A methionine on a helix of the bacterial DNA-binding protein HU lay at the heart of this site, surrounded by side chains from a 79-residue minibinder. All structures and changes in binding described here came from computation, not experiment.

Target sequence: MTRSQMIETVARKTGFTEAQVETTMDAMFDQIADCLRADEKVTIAGFGRFEMRPRKPKAYTNPKTKVSSQLESTSIPGFKASGRFKQKLEAGKKSVEETA

Starting binder: GSEADLYNFNFNKLSPDVDKGMEKVMDKFIETGDPEKAIDLAVELAKKMPPEKRRDAQMLALLGGTLVMMMAMMMQAMQ

Here is the predicted structure of the unmutated complex.
Amino acid sequence: MTRSQMIETVARKTGFTEAQVETTMDAMFDQIADCLRADEKVTIAGFGRFEMRPRKPKAYTNPKTKVSSQLESTSIPGFKASGRFKQKLEAGKKSVEETA
Amino acid sequence: GSEADLYNFNFNKLSPDVDKGMEKVMDKFIETGDPEKAIDLAVELAKKMPPEKRRDAQMLALLGGTLVMMMAMMMQAMQ
């Protein structure tokens, strides 16, 4: 399903214009991004929660210069599915690295 | 205008009627796996709201329908 197909379907079924649907979609993405930027969580009922997650610092070695450097500790965006949503995704893979 | 207010929503501060309606719409999507049936529910719930809650009805139909389709598209991309 493409972005344009999604917008058309919602507009047709709700009676709103495609422009109104597109603006709403953009506003949703903007709000999620703004909340994550402010280290705030966004909970969407029945689906899950967007939040920043800590990332373990990892040293790396530049293969050309052999100089090691430390990546700054940063947070990355993450998504936590609700229990009901996870049940619907029962065929999903388990994370192999989640225990690290 | 009133239309501009539809785009200045806050997921964490939706009215109780909109919030409950969106939860039912998402439950419908999860139960059926069909985003279009969930959108139909959003429209049905919005039509049942009294006239004094017209903005809540518009919010439920627009936000609920758009959110469900966004989630369906994201799930498809995760495959």

That methionine, the target's Met28, met the binder's fourth helix and the loop following its first. The binder's second helix lay near the target's Phe47 and Arg84, and its third near the target's Lys13.

## Round 1: T66V

Thr66, in the binder's fourth helix, rested against the target's Met25 and Met28. T66V had no predicted effect on binding. Valine, similar in shape but lacking the hydroxyl, kept both contacts, while the binder's Glu23 lost touch with the target's Ala45. The starting sequence remained the working design.

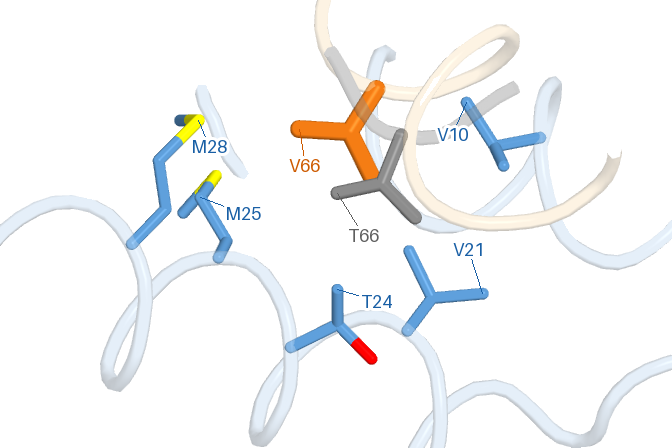
T66V near the target's Met25 and Met28, with the old side chain gray, the new one orange and target residues blue. These views use one predicted model apiece and draw its polar contacts as dashes; the description keeps to bonds found in a majority of the models.

## Round 2: E31L

Glu31, in the binder's second helix, had no consistent partner on the target. As far as predicted binding went, E31L was neutral and was set aside. Leucine found no partner either, so its added hydrophobicity probably went unused.

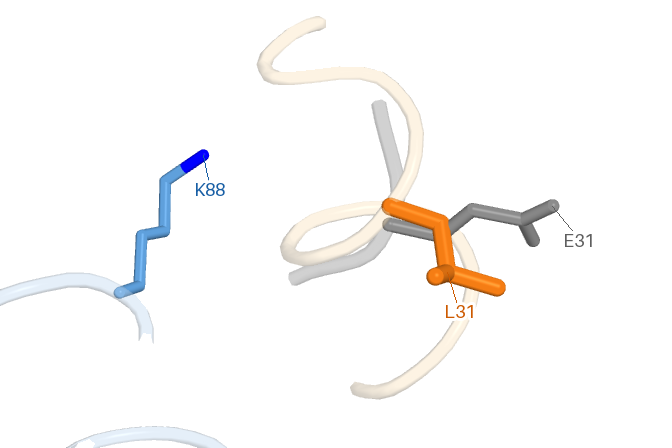
E31L near the target's Lys88.

## Round 3: I30V

The neighboring Ile30 touched the target's Arg84, Phe85 and Lys88, with a backbone hydrogen bond to the last. Versus the working design, I30V was predicted to bind equally well and was not kept. The shorter valine retained only nonpolar contact with Lys88, suggesting that the other interactions contributed little.

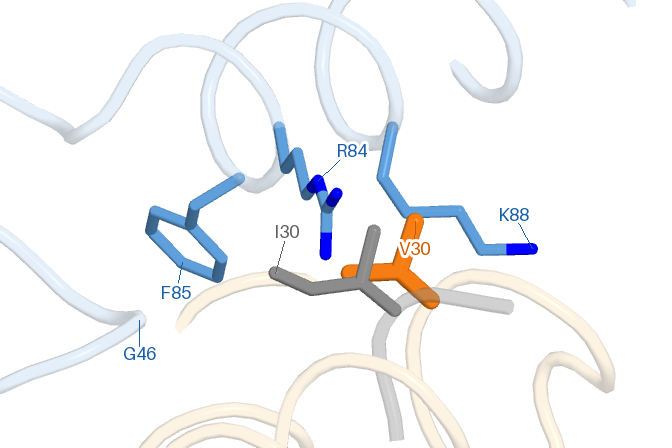
I30V beside the target's Arg84, Phe85 and Lys88.

## Round 4: Q76E

Gln76, late in the binder's fourth helix, grazed the target's Met1. With Q76E, the binder was expected to bind just as before. Glutamate hydrogen-bonded to the Met1 backbone, but exposed bonds compete with water and often yield little. Glutamine stayed.

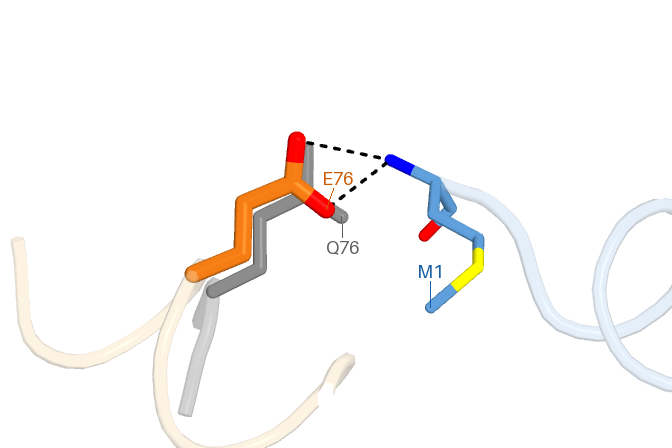
Q76E beside the target's Met1.

## Round 5: E31D

E31D shortened the binder's unpartnered Glu31 while preserving its charge. The computed outcome, against the working design, was a wash. Aspartate also made no lasting target contact, and the substitution was dropped.

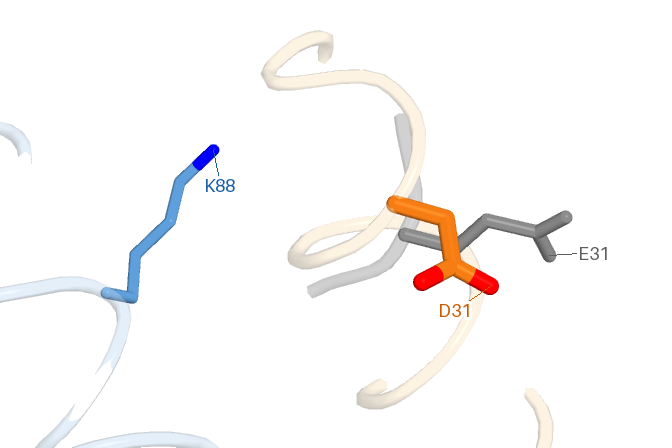
E31D near the target's Lys88.

## Round 6: F11L

Phe11, in the binder's loop, contacted the target's Met28 and Val42, and its backbone hydrogen-bonded to the target's Gln31. Predicted binding after F11L remained comparable. Leucine kept that bond and Val42, exchanging Met28 for contact with the target's Gln31 and Ile32. An aromatic ring seemed optional here, though phenylalanine stayed.

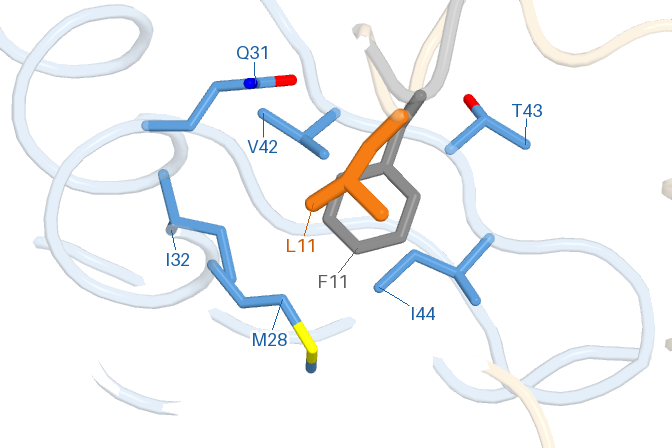
F11L among the target's Met28, Gln31, Ile32 and Val42.

## Round 7: M71A

Met71, in the binder's fourth helix, leaned on the target's Phe47. M71A improved predicted binding and entered the working design. Despite its size, alanine touched both Phe47 and the target's Phe85, and the binder's Glu31 gained a salt bridge to the target's Arg84. Removing bulk may have let the helix settle closer to the aromatic rings.

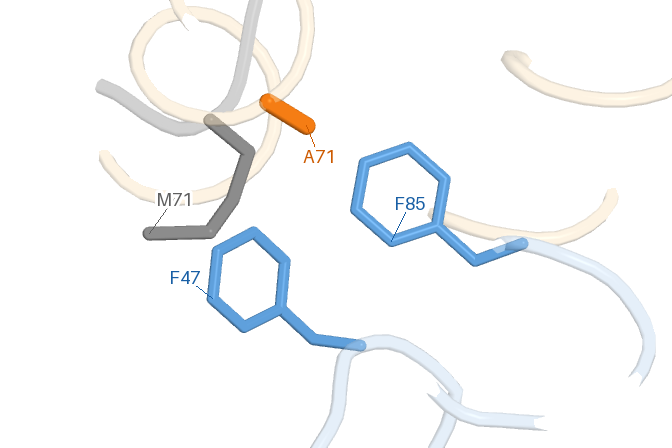
M71A facing the target's Phe47 and Phe85.

## Round 8: M75V

One helical turn along, the binder's Met75 now touched the target's Phe85, Lys88 and Leu89. For predicted binding, M75V was beneficial, and it was carried forward. Valine contacted only Lys88, but the binder's Met74 reached the target's Leu89 and its Met78 reached the target's Lys93. A shorter side chain perhaps made room for these neighbors.

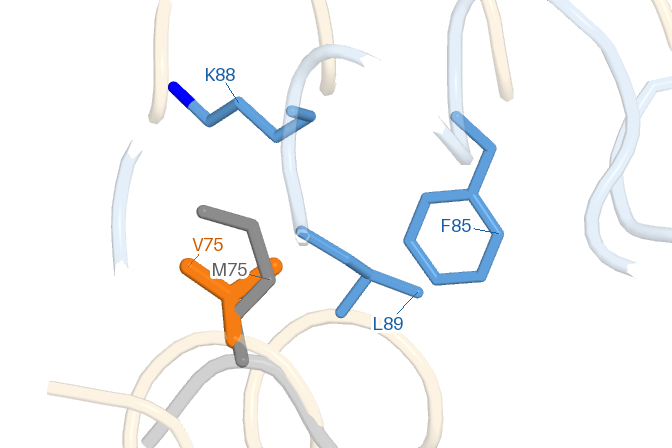
M75V beside the target's Phe85, Lys88 and Leu89.

## Round 9: F9M

Phe9, in the binder's loop, lay across the target's Ala27, Met28 and Gln31, with a backbone hydrogen bond to Gln31. Versus the working design, F9M was predicted to bind worse and was discarded. Methionine held only Met28; a flexible chain probably covered this helical surface less well than a flat ring.

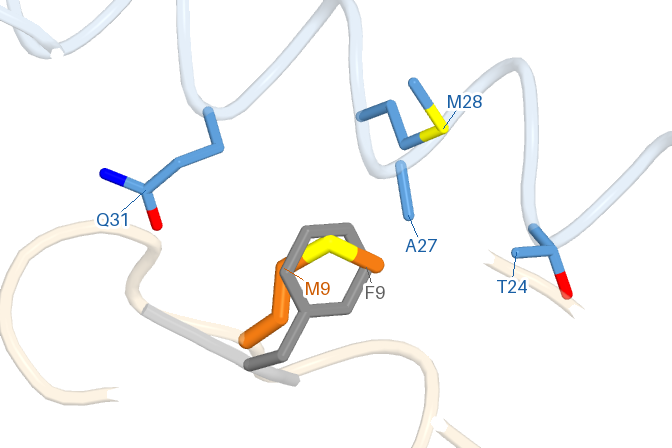
F9M against the target's Ala27, Met28 and Gln31.

## Round 10: G65A

Gly65, in the binder's fourth helix, only brushed the target's Val10. With G65A, the binder was expected to hold the target as before. The added methyl group settled against Val10, apparently too small an addition to matter, and glycine was retained.

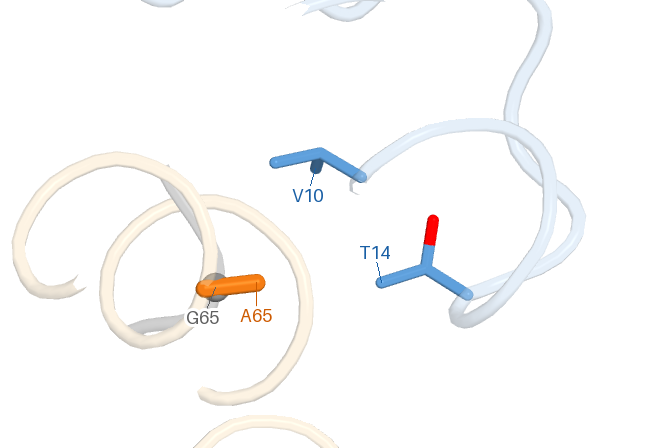
G65A near the target's Val10 and Thr14.

## Round 11: Q76K

In the current working design, the binder's Gln76 hydrogen-bonded to the backbone of the target's Met1. The predicted outcome for Q76K was neither gain nor loss. Lysine gave up the bond and scarcely reached Met1, again suggesting a dispensable interaction. It was not adopted.

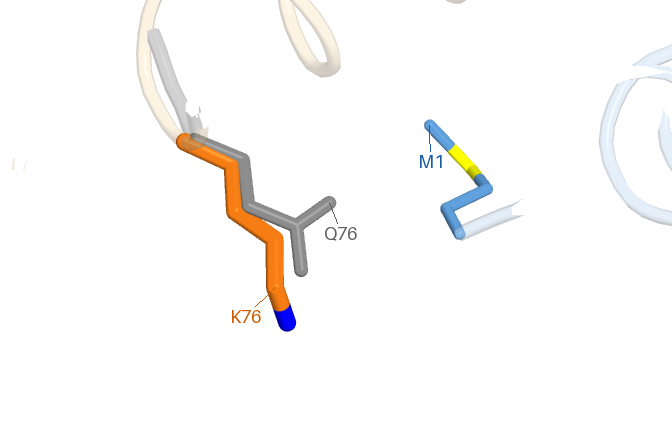
Q76K beside the target's Met1.

## Round 12: N12W

Asn12, in the binder's loop, hydrogen-bonded to the backbone of the target's Lys41 and Thr43, at the edge of a strand. Modelled binding deteriorated after N12W, so asparagine stayed. Tryptophan lost those bonds and touched the target's Cys35 instead, while the binder's fourth helix shed contacts with the target's Thr24 and Met28. The bulky ring likely both removed a polar anchor and disturbed the fit nearby.

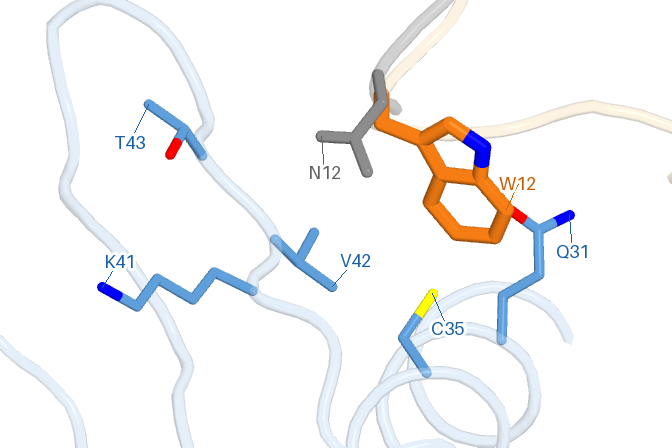
N12W near the target's Cys35, Lys41 and Thr43.

## Round 13: T66V

T66V returned, now alongside M71A+M75V, with the binder's Thr66 still against the target's Met25 and Met28. It strengthened predicted binding and joined the working design. Valine kept the same partners, and the binder's Leu67 and Met70 actually lost Met28, so the contacts did not explain the gain. A methyl may suit these methionines better than a hydroxyl, but given round 1, any advantage seemed to depend on the intervening substitutions.

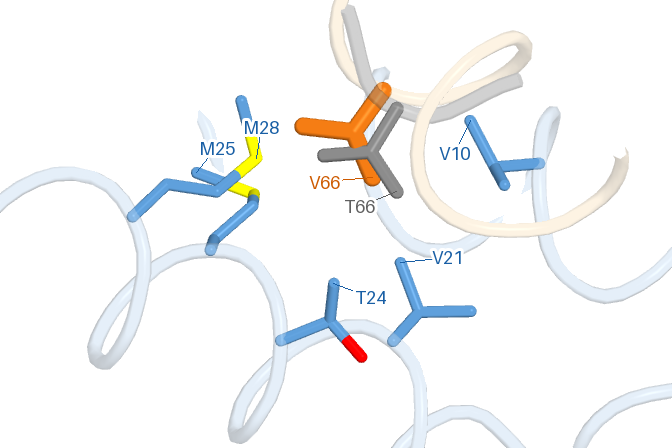
T66V beside the target's Met25 and Met28.

## Round 14: Q76K

Q76K was retried with the binder's Gln76 once more only skimming the target's Met1. In terms of computed binding it was neutral, and it was left out. Lysine made no persistent contact, as might be expected at a peripheral position indifferent to charge.

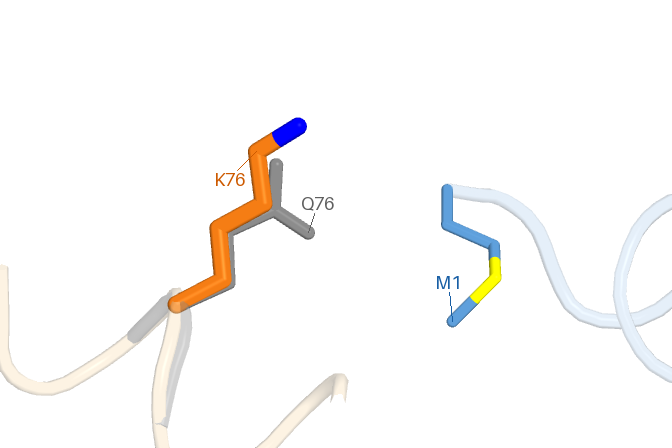
Q76K near the target's Met1.

## Round 15: L63Y

Leu63, in the binder's fourth helix, sat against the target's Met28. Compared with the working design, L63Y was predicted to bind less well and was rejected. Tyrosine kept Met28 and added the target's Thr24, but the binder's Asn12 lost its bond to the target's Thr43, and its Val75 left the target's Lys88. The larger ring may have nudged the binder out of place.

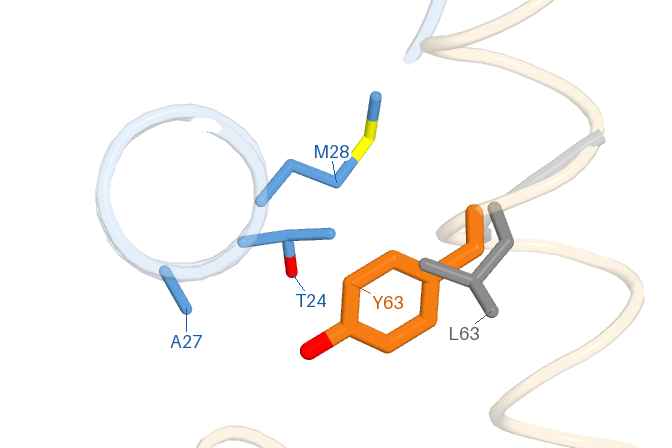
L63Y beside the target's Thr24 and Met28.

## Round 16: F9M

F9M was tested again, with the binder's Phe9 covering the target's Ala27 and Met28 and bonding through its backbone to the target's Gln31. With it, the binder was expected to bind less avidly, so phenylalanine stayed. This time methionine kept the bond but lost the nonpolar contacts. Both attempts pointed to the ring's coverage as the likely missing ingredient.

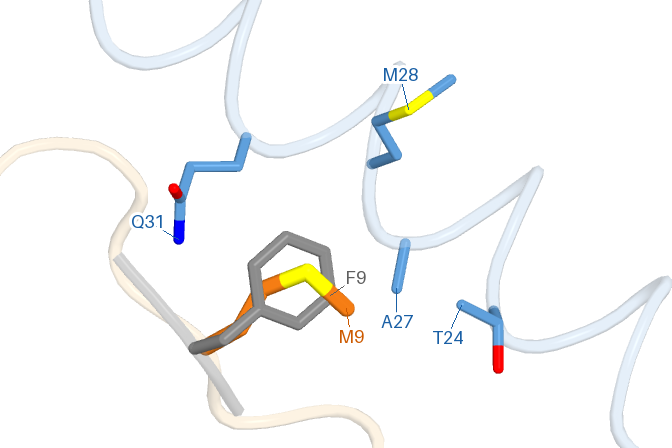
F9M near the target's Ala27, Met28 and Gln31.

## Round 17: L41K

Leu41, in the binder's third helix, made no regular contact with the target. The predicted result of L41K was a draw, and leucine remained. Lysine likewise stayed clear of the target, which probably explained why a charge was tolerated.

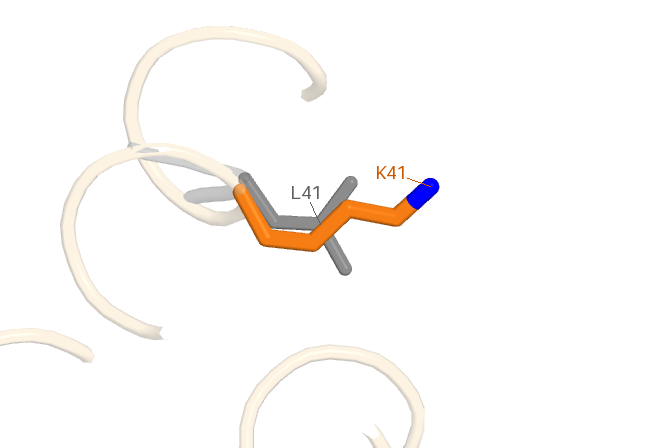
L41K, with no target residue close enough to be drawn.

## Round 18: A71D

The binder's Ala71 nestled against the target's Phe47 and Phe85. Predicted binding deteriorated sharply after A71D, and alanine was kept. Aspartate touched the same rings, probably burying a charge with nothing to compensate for lost water. The binder's Glu31 also lost its salt bridge, and its Met26 and Met74 lost contact with the target's Phe85 and Leu89, respectively.

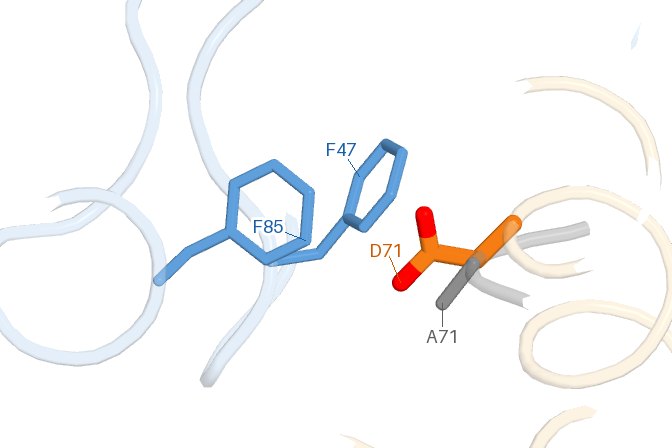
A71D facing the target's Phe47 and Phe85.

## The final design

The best design overall carried T66V+M71A+M75V. It was predicted to bind much better than the starting binder, with a confidently modelled interface.

Final binder: GSEADLYNFNFNKLSPDVDKGMEKVMDKFIETGDPEKAIDLAVELAKKMPPEKRRDAQMLALLGGVLVMMAAMMVQAMQ

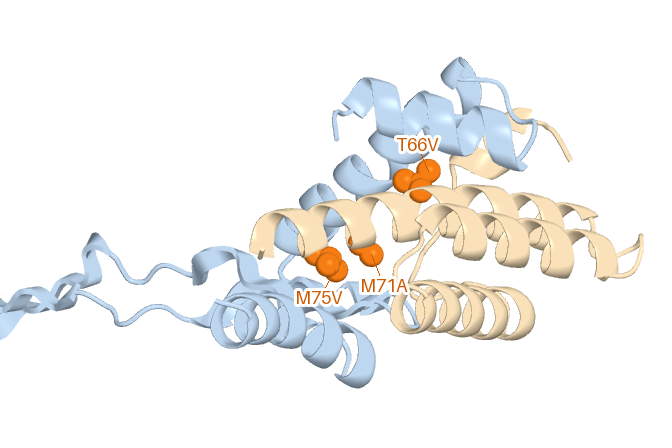
The whole final complex, with the target pale blue, the binder pale orange and side chains that differ from the start as orange spheres.

## What the target wants

The predictions favored a snug, largely nonpolar fourth helix on the binder. Alanine at 71 suited the target's Phe47 and Phe85, and valine at 75 suited the space by its Lys88. With those in place, valine at 66 was preferred against the target's Met25 and Met28. The binder's Met69, Met70 and Met74 extended this hydrophobic face, though they were never varied.

In the binder's loop, the predictions favored a ring at 9 over the target's Ala27 and Met28, and asparagine at 12 to bond with the strand edge. Position 11 accepted either phenylalanine or leucine. Acidic binder residues formed salt bridges with the target's Arg12, Lys13 and Arg84, but their worth was not isolated, and binder positions 30, 31, 41, 65 and 76 tolerated the substitutions tried.

Above all, the predictions argued against a buried charge at binder position 71, and also against bulky aromatics at 12 or 63 and methionine at 9. On this surface, fit appeared to matter more than side-chain size.